Student: My starting design is an antibody Fv against glucose-inhibited division protein B from Chromatocurvus halotolerans.

Target: MRHAAIIVALLSLIACTGDNAADVTLAQLAAQQDDYAGRQVVVSGTLRSHPDPLHYWIEDDAYHRVELDFPGDLTGREGEPLTVRGRFRYQPDRGRSIKVVSLE

Starting design: VH: EVQLVESGGGLVKPGGSLRLSCAASGFNVRSYVMSWVRQTPEKRLEWVATIFPGDGWKYFPDSVQGRFTISRDNAKNSLYLQMNSLRAEDTAVYYCARGSEDDSGDPIDSWGQGTTVTVSS VL: DIVMTQTPLSLSVTPGQPASISCKSSQSIVDYFGYTDLNWYLQKPGQSPQLLIYLVSNRASGVPDRFSGSGSGTDFTLKISRVEAEDVGVYYCLQELIGKYTFGGGTKVEIK

This is the structural model for those sequences.
């Protein structure tokens, strides 16, 4: 809605340097994926996985999701809240993902 | 302005050790994926170590696994490569390298001038 | 392990003429998310490598438009539409996967 759009626009203006990631929600990433593409973000959600092939994502209660391109091992952590920092990536044929650089 | 300055190279005998340092300025090493890349006398570029921010995930190729370690000191804004059990094939110019956080894709976008390591009897 | 093979090993080019450099991977380097982290670097004489192209085809900041990258899967190409004297050096392709890097063997470009 209009209030969410104002908040997202302010966050986009604040996050202008490579050392400062934008603090966002999964709902904001889903609603404004083109605006955030290529940017560093910090976002939280509940960790999920699927085994074939093994891959991970985080989701919120409304099932907004972002895939994790993750260098570490998250085995046994499914269901945990997780905060990730990394480069948000979006293309229509690839969906939403984060190239994770750290867990916060 | 981003700068990376390597030091600590030198002549060492096989089986010896060296510690390389990389002093960074113009950015905080704590926030970046940092790597060491070496260039052999034949001008081949070889990756030797990566360290991630946060948890500090560390990766090494098989050729140096177990012999090299990578670390950083965020207070000194510096990156280190500890090289043990050195071999003649480790002779190279060693570059400190920074991964980009501002572009799509995460290429190495900054390189230091390099420091020379020579492993010779 | 992925092997990146560059051809040719060297080029001698008349100024103003095009140049083309191939980089081939031993297997597909398209990741699970559909991205290909294939980059190109130029190392000018006496200098450190500098980024030219990232994600196959995107020019880095300040790189002239005479440089272009293309390719998919296993076959990648760097083209210089008109070689200039400042383009002399060794060109490397680089594949990145989760903080691990694999370089091609390099292609030396010189002016004849």
């Amino acid at each position: 809605m209009r209030h969410a759009a104002i908040i997202v626009a302010l966050l986009s203006l604040i996050a202008c340097t490579g050392d400062n990631a934008a603090d966002v929600t999964l709902a904001q990433l889903a609603a404004q994926q083109d605006d955030y593409a290529g940017r560093q973000v910090v976002v939280s959600g509940t960790l999920r996985s699927h085994p074939d092939p093994l891959h991970y994502w985080i989701e919120d209660d409304a099932y907004h999701r972002v895939e994790l391109d993750f260098p570490g091992d998250l085995t046994g952590r499914e269901g945990e809240p997780l905060t990730v920092r990394g480069r948000f990536r979006y293309q229509p044929d690839r969906g939403r993902s984060i190239k994770v650089v750290s867990l916060e | 302005e981003v700068q990376l300055v390597e030091s600590g190279g030198g002549l060492v005998k096989p089986g010896g050790s060296l510690r390389l340092s990389c002093a960074a300025s113009g950015f905080n090493v704590r926030s970046y994926v940092m790597s060491w890349v070496r260039q052999t006398p034949e001008k081949r570029l070889e990756w030797v170590a990566t360290i991630f921010p946060g948890d500090g995930w560390k990766y090494f190729p098989d050729s140096v696994q177990g012999r090299f370690t990578i670390s950083r000191d965020n207070a000194k804004n510096s990156l280190y490569l500890q090289m043990n059990s050195l071999r003649a094939e480790d002779t190279a110019v060693y570059y400190c390298a920074r991964g980009s956080e501002d572009d799509s894709g995460d290429p190495i976008d900054s390189w230091g001038q390099g420091t020379t390591v020579t492993v010779s009897s | 392990d992925i092997v990146m093979t560059q051809t040719p090993l060297s080029l001698s080019v008349t100024p103003g003429q095009p140049a083309s450099i191939s980089c081939k991977s031993s297997q597909s380097i398209v990741d699970y998310f559909g991205y290909t982290d294939l980059n190109w670097y130029l190392q000018k004489p006496g200098q450190s490598p500098q980024l030219l192209i990232y994600l196959v085809s995107n020019r880095a900041s300040g790189v002239p438009d005479r440089f272009s990258g293309s390719g998919s899967g296993t076959d990648f190409t760097l083209k210089i539409s008109r070689v200039e004297a400042e383009d002399v050096g060794v060109y490397y392709c680089l594949q990145e996967l989760i903080g691990k890097y694999t370089f091609g063997g390099g292609t030396k470009v010189e002016i004849k």

How does it sit?

Tutor: Numbering each chain sequentially, heavy-chain Phe52 and Trp57 lie against a largely nonpolar target patch comprising Phe70, Pro71, Val101 and Leu103. Light-chain Tyr32, Phe33 and Tyr35 cover target His55, Leu68 and Arg89, while acidic residues from both chains pair with target Arg85, Arg87 and Lys99. All structures and outcomes here are model predictions, not experimental findings.

Student: Heavy-chain Trp57 rests on target Phe70, Pro71, Gly72 and Leu103. What does W57Y do?

Tutor: That candidate ranks lower than the start. Its pose is uncertain, so I can only suspect that the smaller ring covers the patch less well.

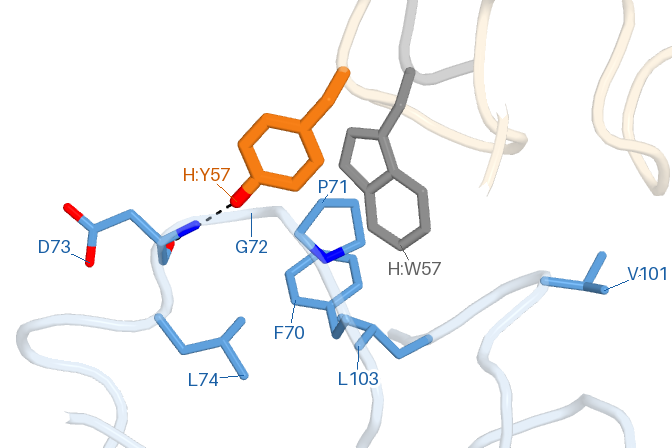
Heavy-chain W57Y near target Phe70, Pro71 and Leu103, with the old side chain gray, the new one orange and target residues blue. Throughout, dashed lines are the polar contacts of just the one model drawn; the discussion ignores those that don't recur across predictions.

Student: Heavy-chain Glu101 touches target Gln40 and forms a salt bridge with Arg85. What about E101N?

Tutor: It scores level with the start, which stays the current lead. Asparagine only grazes the target, and heavy-chain Ser31 loses its hydrogen bond to target Arg85. The salt bridge seems dispensable.

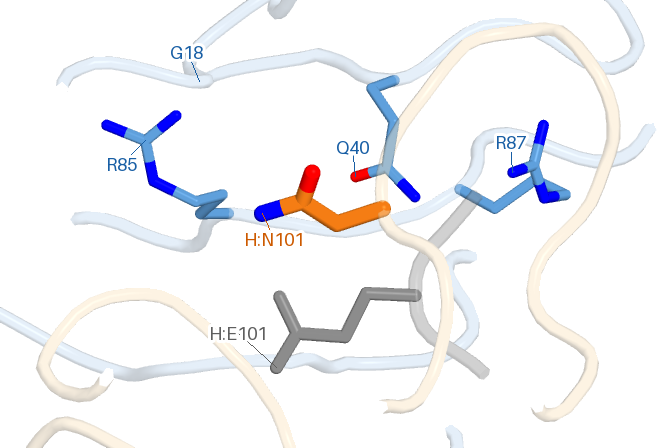
Heavy-chain E101N beside target Gln40, Arg85 and Arg87.

Student: Light-chain Tyr35 lies against target Arg89 and hydrogen-bonds to the Tyr90 backbone. And Y35S?

Tutor: It is inferior by the score. Serine hardly reaches target Arg89, probably missing the broad face a ring offers arginine.

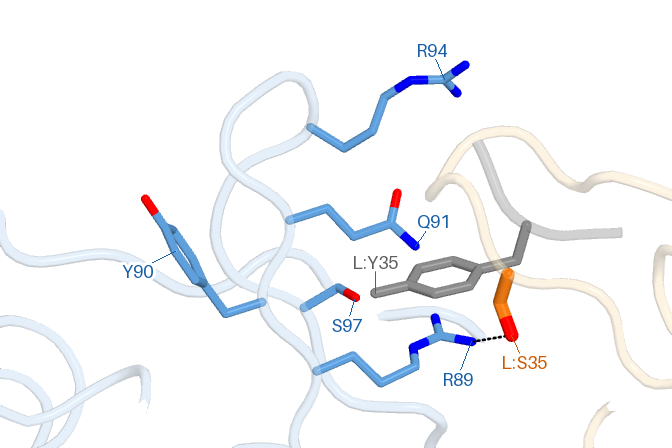
Light-chain Y35S beside target Arg89 and Tyr90.

Student: Suppose heavy-chain W57M and E101S together replace the ring on target Phe70 and the acid at Arg85?

Tutor: The pair scores below the current lead. The pose shifts, methionine keeps only target Gly72, and serine makes glancing contacts. Lost nonpolar coverage is plausible, though neither mutation is isolated.

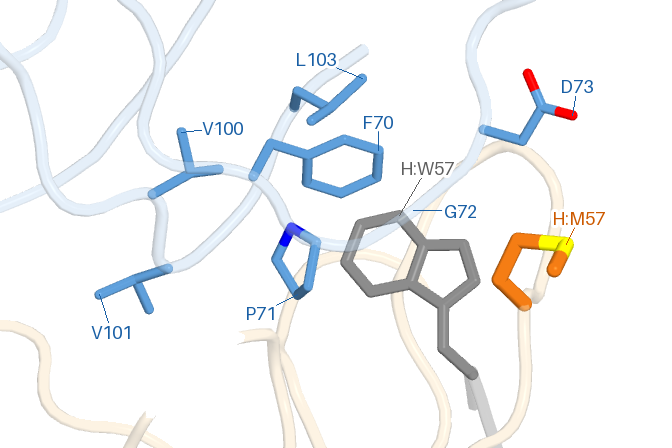
Heavy-chain W57M near target Phe70, Gly72 and Leu103.

Student: What about heavy-chain N28T, W57Y and D103I? Asn28 has no steady partner, Trp57 covers its patch, and Asp103 brushes target Gly38 and Arg87.

Tutor: This ranks far lower, with no reliable pose to explain why. W57Y is unfavorable alone, but the others may add to the drop.

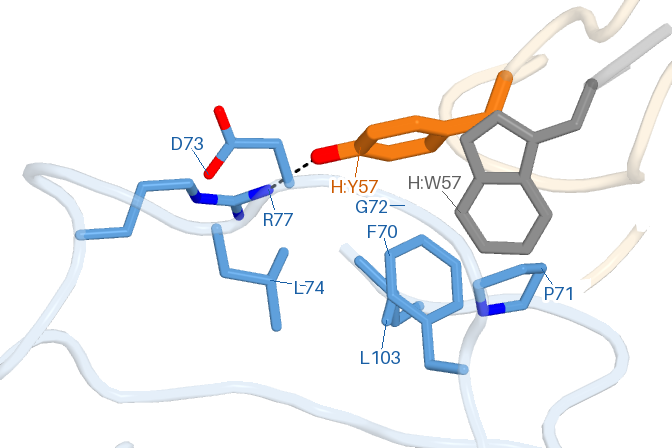
Heavy-chain W57Y near target Phe70, Pro71 and Leu74.

Student: And heavy-chain W57Y with S104E, where the serine just skims target Arg87?

Tutor: It scores below the current lead. Tyrosine touches target Phe70 and Gly72 and hydrogen-bonds to Arg77, while glutamate lies against Arg87. These additions apparently fail to make up for lost contact with target Pro71 and Leu103.

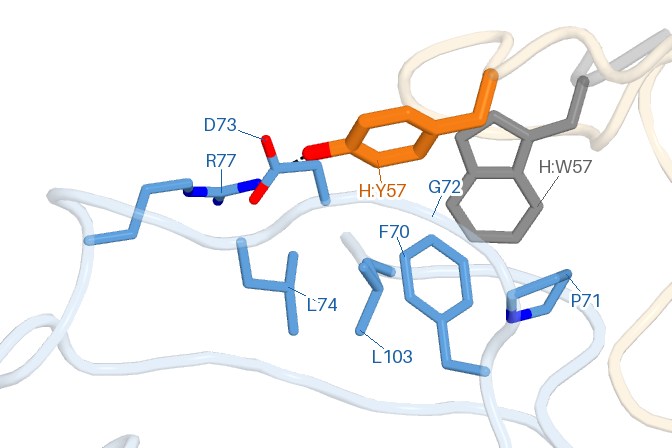
Heavy-chain W57Y near target Phe70, Gly72 and Arg77.

Student: In the light chain, Phe33 covers target Glu67, Leu68, Asp69 and Ser97, Tyr35 meets Arg89, and Ile98 meets Phe70 and Pro71. How do F33N, Y35H and I98V fare?

Tutor: They are far inferior by the score, and the pose is unreliable. Shrinking three contacting side chains at once may remove too much nonpolar surface.

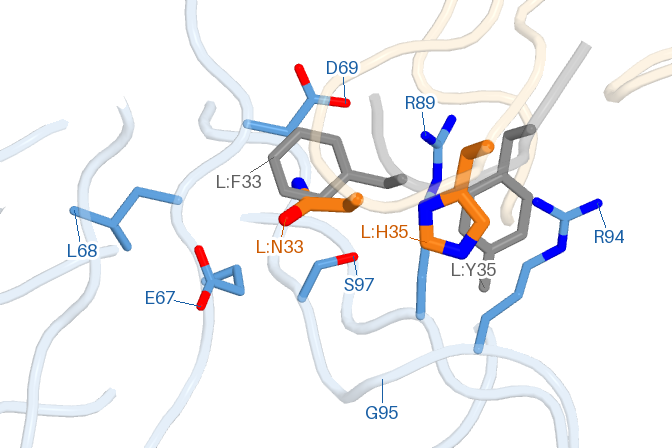
Light-chain F33N and Y35H near target Glu67, Leu68, Asp69 and Arg89.

Student: Light-chain Y35F removes the hydroxyl from the ring that sits on target Arg89 and bonds to Tyr90. What happens?

Tutor: It ranks higher and becomes the current lead. Phenylalanine lies against target Arg89 and Gln91. The light-chain Gly34 backbone switches its hydrogen bond from target Arg94 to Gln91, and the light-chain Tyr32 backbone takes up Arg94. Given the serine result, the ring appears to be the useful part.

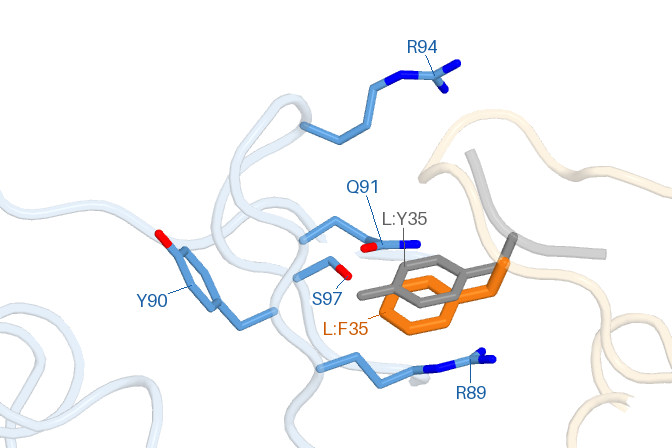
Light-chain Y35F beside target Arg89, Gln91 and Arg94.

Student: Heavy-chain Gly54 has no steady contact. What does G54R bring?

Tutor: The candidate ranks lower. Arginine reaches target Ser102 but approaches the similarly charged Arg85, which loses its bonds to heavy-chain Ser31 and Glu101. Repulsion may contribute.

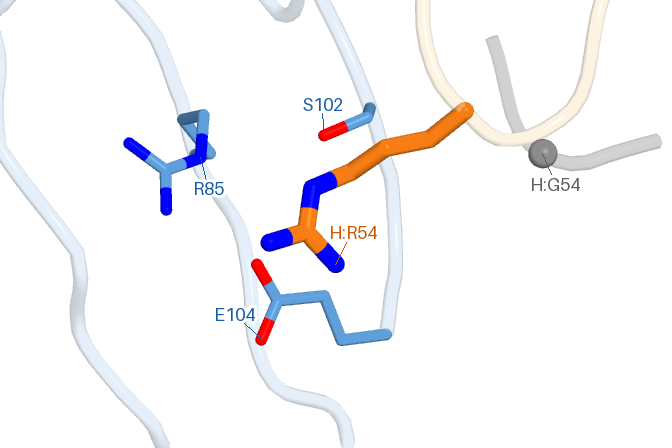
Heavy-chain G54R near target Arg85, Ser102 and Glu104.

Student: Now heavy-chain V33I, D55G and E101L? Val33 touches target Val101, Asp55 has no steady partner, and Glu101 pairs with target Arg85 while touching Val101.

Tutor: Together they are superior by the score and carry forward. Isoleucine and leucine both meet target Val101, leucine also touches Arg85, and glycine makes no steady contact. More hydrocarbon around that valine plausibly helps, but the credit cannot be divided.

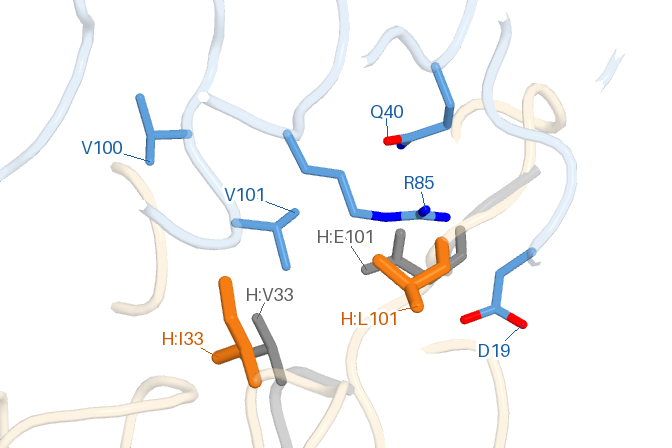
Heavy-chain E101L and V33I near target Arg85 and Val101.

Student: What about heavy-chain P53A, G54R and W57Y? Pro53 rests on target Val101 and Ser102, Gly54 is free, and Trp57 touches target Phe70, Gly72 and Leu103.

Tutor: This ranks about the same, so the current lead stays. Alanine forms a backbone hydrogen bond with target Val101. Arginine pairs with target Glu104, though still near Arg85, and tyrosine meets Phe70, Leu74, Leu103 and Arg77. Gains and costs may cancel.

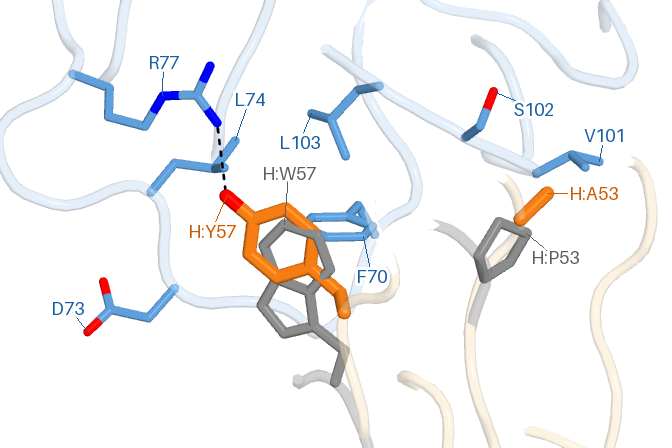
Heavy-chain W57Y and P53A near target Phe70, Arg77 and Val101.

Student: Take heavy-chain I33V and S100E with light-chain G34V. The isoleucine touches target Val101, the serine grazes Gln40 and Arg87, and the glycine backbone bonds to Gln91.

Tutor: That scores far below the current lead, without a dependable pose. Valine might strain a loop shape that glycine permits, but that is conjecture.

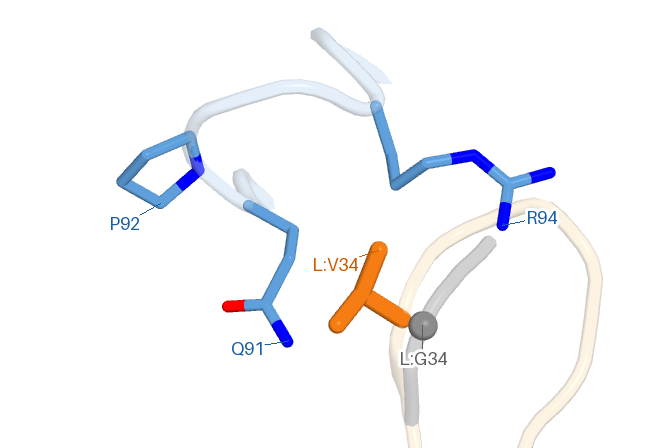
Light-chain G34V, laid onto the earlier design's pose, near target Gln91, Pro92 and Arg94.

Student: Light-chain Phe35 contacts target Arg89, Tyr90 and Gln91. How does F35D compare?

Tutor: It ranks far lower. Aspartate ends up near target Asp69 instead of pairing with Arg89. Losing the ring and bringing two acids together probably both hurt.

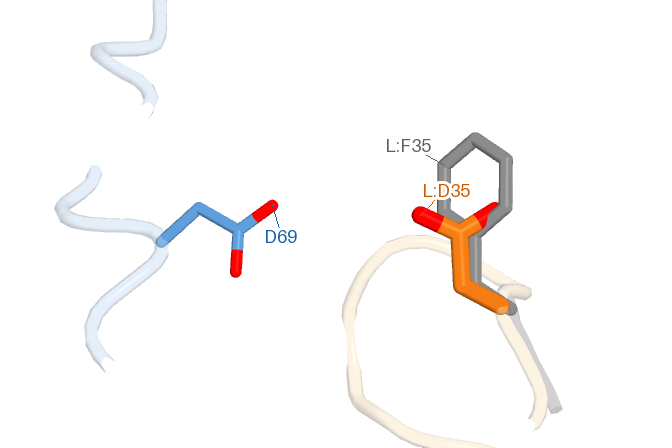
Light-chain F35D near target Asp69, with the old binder laid onto the new pose.

Student: And heavy-chain P53A with Y59M? The proline sits on target Val101 and Ser102, the tyrosine on Pro71.

Tutor: This pair scores above the current lead and replaces it. Both positions keep their partners, and alanine adds a backbone hydrogen bond to target Val101. Unlike proline, it has an amide hydrogen to offer a strand, which may explain the gain, though methionine could contribute.

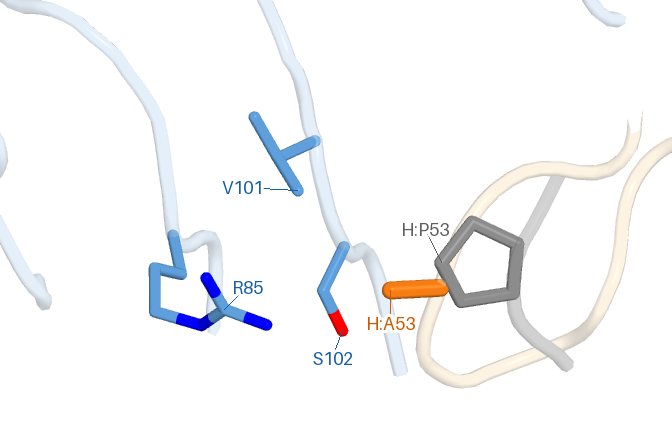
Heavy-chain P53A beside target Val101 and Ser102.

Student: Heavy-chain Ser104 now has no steady contact. What does S104E do alone?

Tutor: The ranking hardly moves, and the mutation is not kept. Glutamate rests against target Arg87 without a salt bridge, apparently adding little.

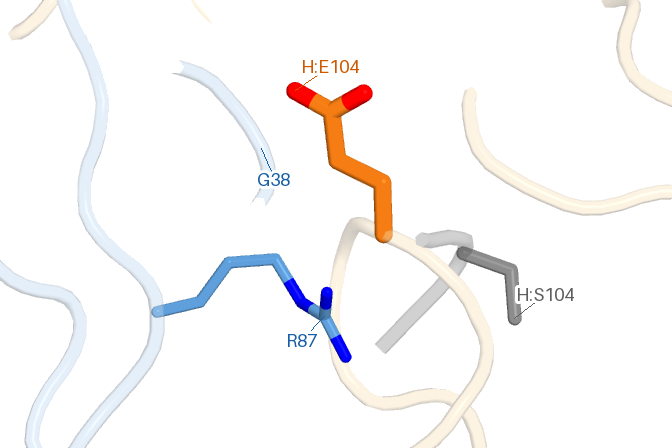
Heavy-chain S104E near target Gly38 and Arg87.

Student: Consider light-chain Y32F, F33R and D37N. Tyr32 touches target Pro53 and His55 and bonds to Arg94, Phe33 covers target Glu67 to Asp69 and Ser97, and Asp37 pairs with target Arg89 and Lys99.

Tutor: The set is far inferior by the score. Phenylalanine keeps target Pro53 and His55. Arginine pairs with target Glu67 and takes over the Arg94 bond but leaves Leu68, Asp69 and Ser97, while asparagine loses both salt bridges. One new ion pair seems a poor exchange.

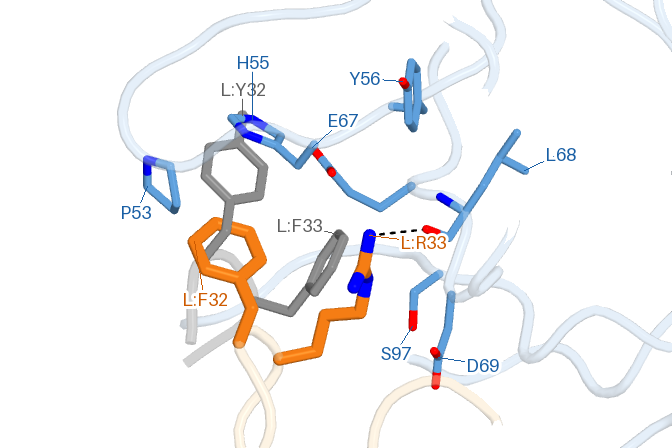
Light-chain F33R and Y32F near target Pro53, His55, Glu67 and Leu68.

Student: Heavy-chain Ser31 and Asp102 bond through their backbones to target Arg85 and Arg87, respectively. What about S31G with D102F?

Tutor: The candidate ranks lower. Glycine keeps its bond, whereas phenylalanine finds no steady contact. The lost bond to target Arg87 is a possible cause, though neither mutation is tested alone.

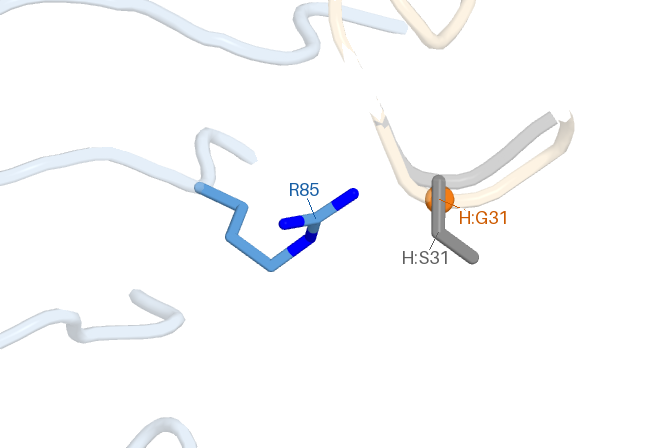
Heavy-chain S31G beside target Arg85.

Student: Which design is best overall?

Tutor: The one carrying light-chain Y35F and heavy-chain V33I, P53A, D55G, Y59M and E101L. It ranks far higher than the start, with a confidently predicted interface.

Final design: VH: EVQLVESGGGLVKPGGSLRLSCAASGFNVRSYIMSWVRQTPEKRLEWVATIFAGGGWKMFPDSVQGRFTISRDNAKNSLYLQMNSLRAEDTAVYYCARGSLDDSGDPIDSWGQGTTVTVSS VL: DIVMTQTPLSLSVTPGQPASISCKSSQSIVDYFGFTDLNWYLQKPGQSPQLLIYLVSNRASGVPDRFSGSGSGTDFTLKISRVEAEDVGVYYCLQELIGKYTFGGGTKVEIK

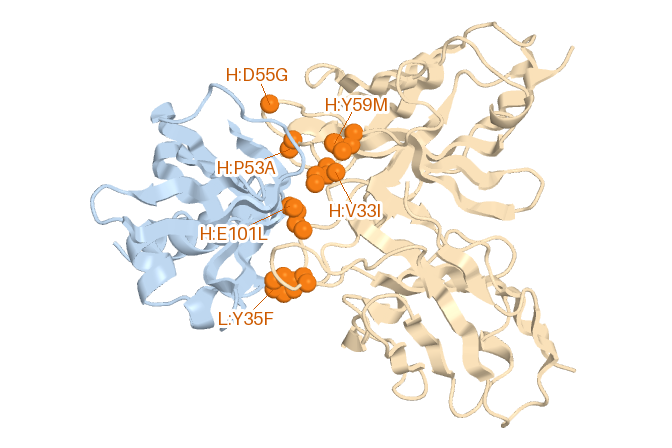
The final complex, with the target pale blue, the binder pale orange and side chains differing from the start as orange spheres.

Student: So what does this target want from a binder?

Tutor: The predictions favor nonpolar coverage supported by backbone hydrogen bonds. In the heavy chain, that means Phe52, Trp57 and Met59 around target Phe70 and Pro71, and Ile33 and Leu101 against target Val101. Small Ala53 and Gly55 bond to the target backbone at Val101 and Leu103. Several of these arrive in groups, so their individual worth is uncertain.

In the light chain, the predictions favor aromatic rings at positions 32, 33 and 35, especially phenylalanine at 35 against target Arg89, with Gly34 retained. Acidic Asp37 and Glu96 complement target Lys99.

They disfavor small polar or acidic residues at light-chain 35, shrinking heavy-chain Trp57 on its own, and an uncompensated positive charge beside target Arg85. An added contact or salt bridge is no guarantee of stronger predicted binding.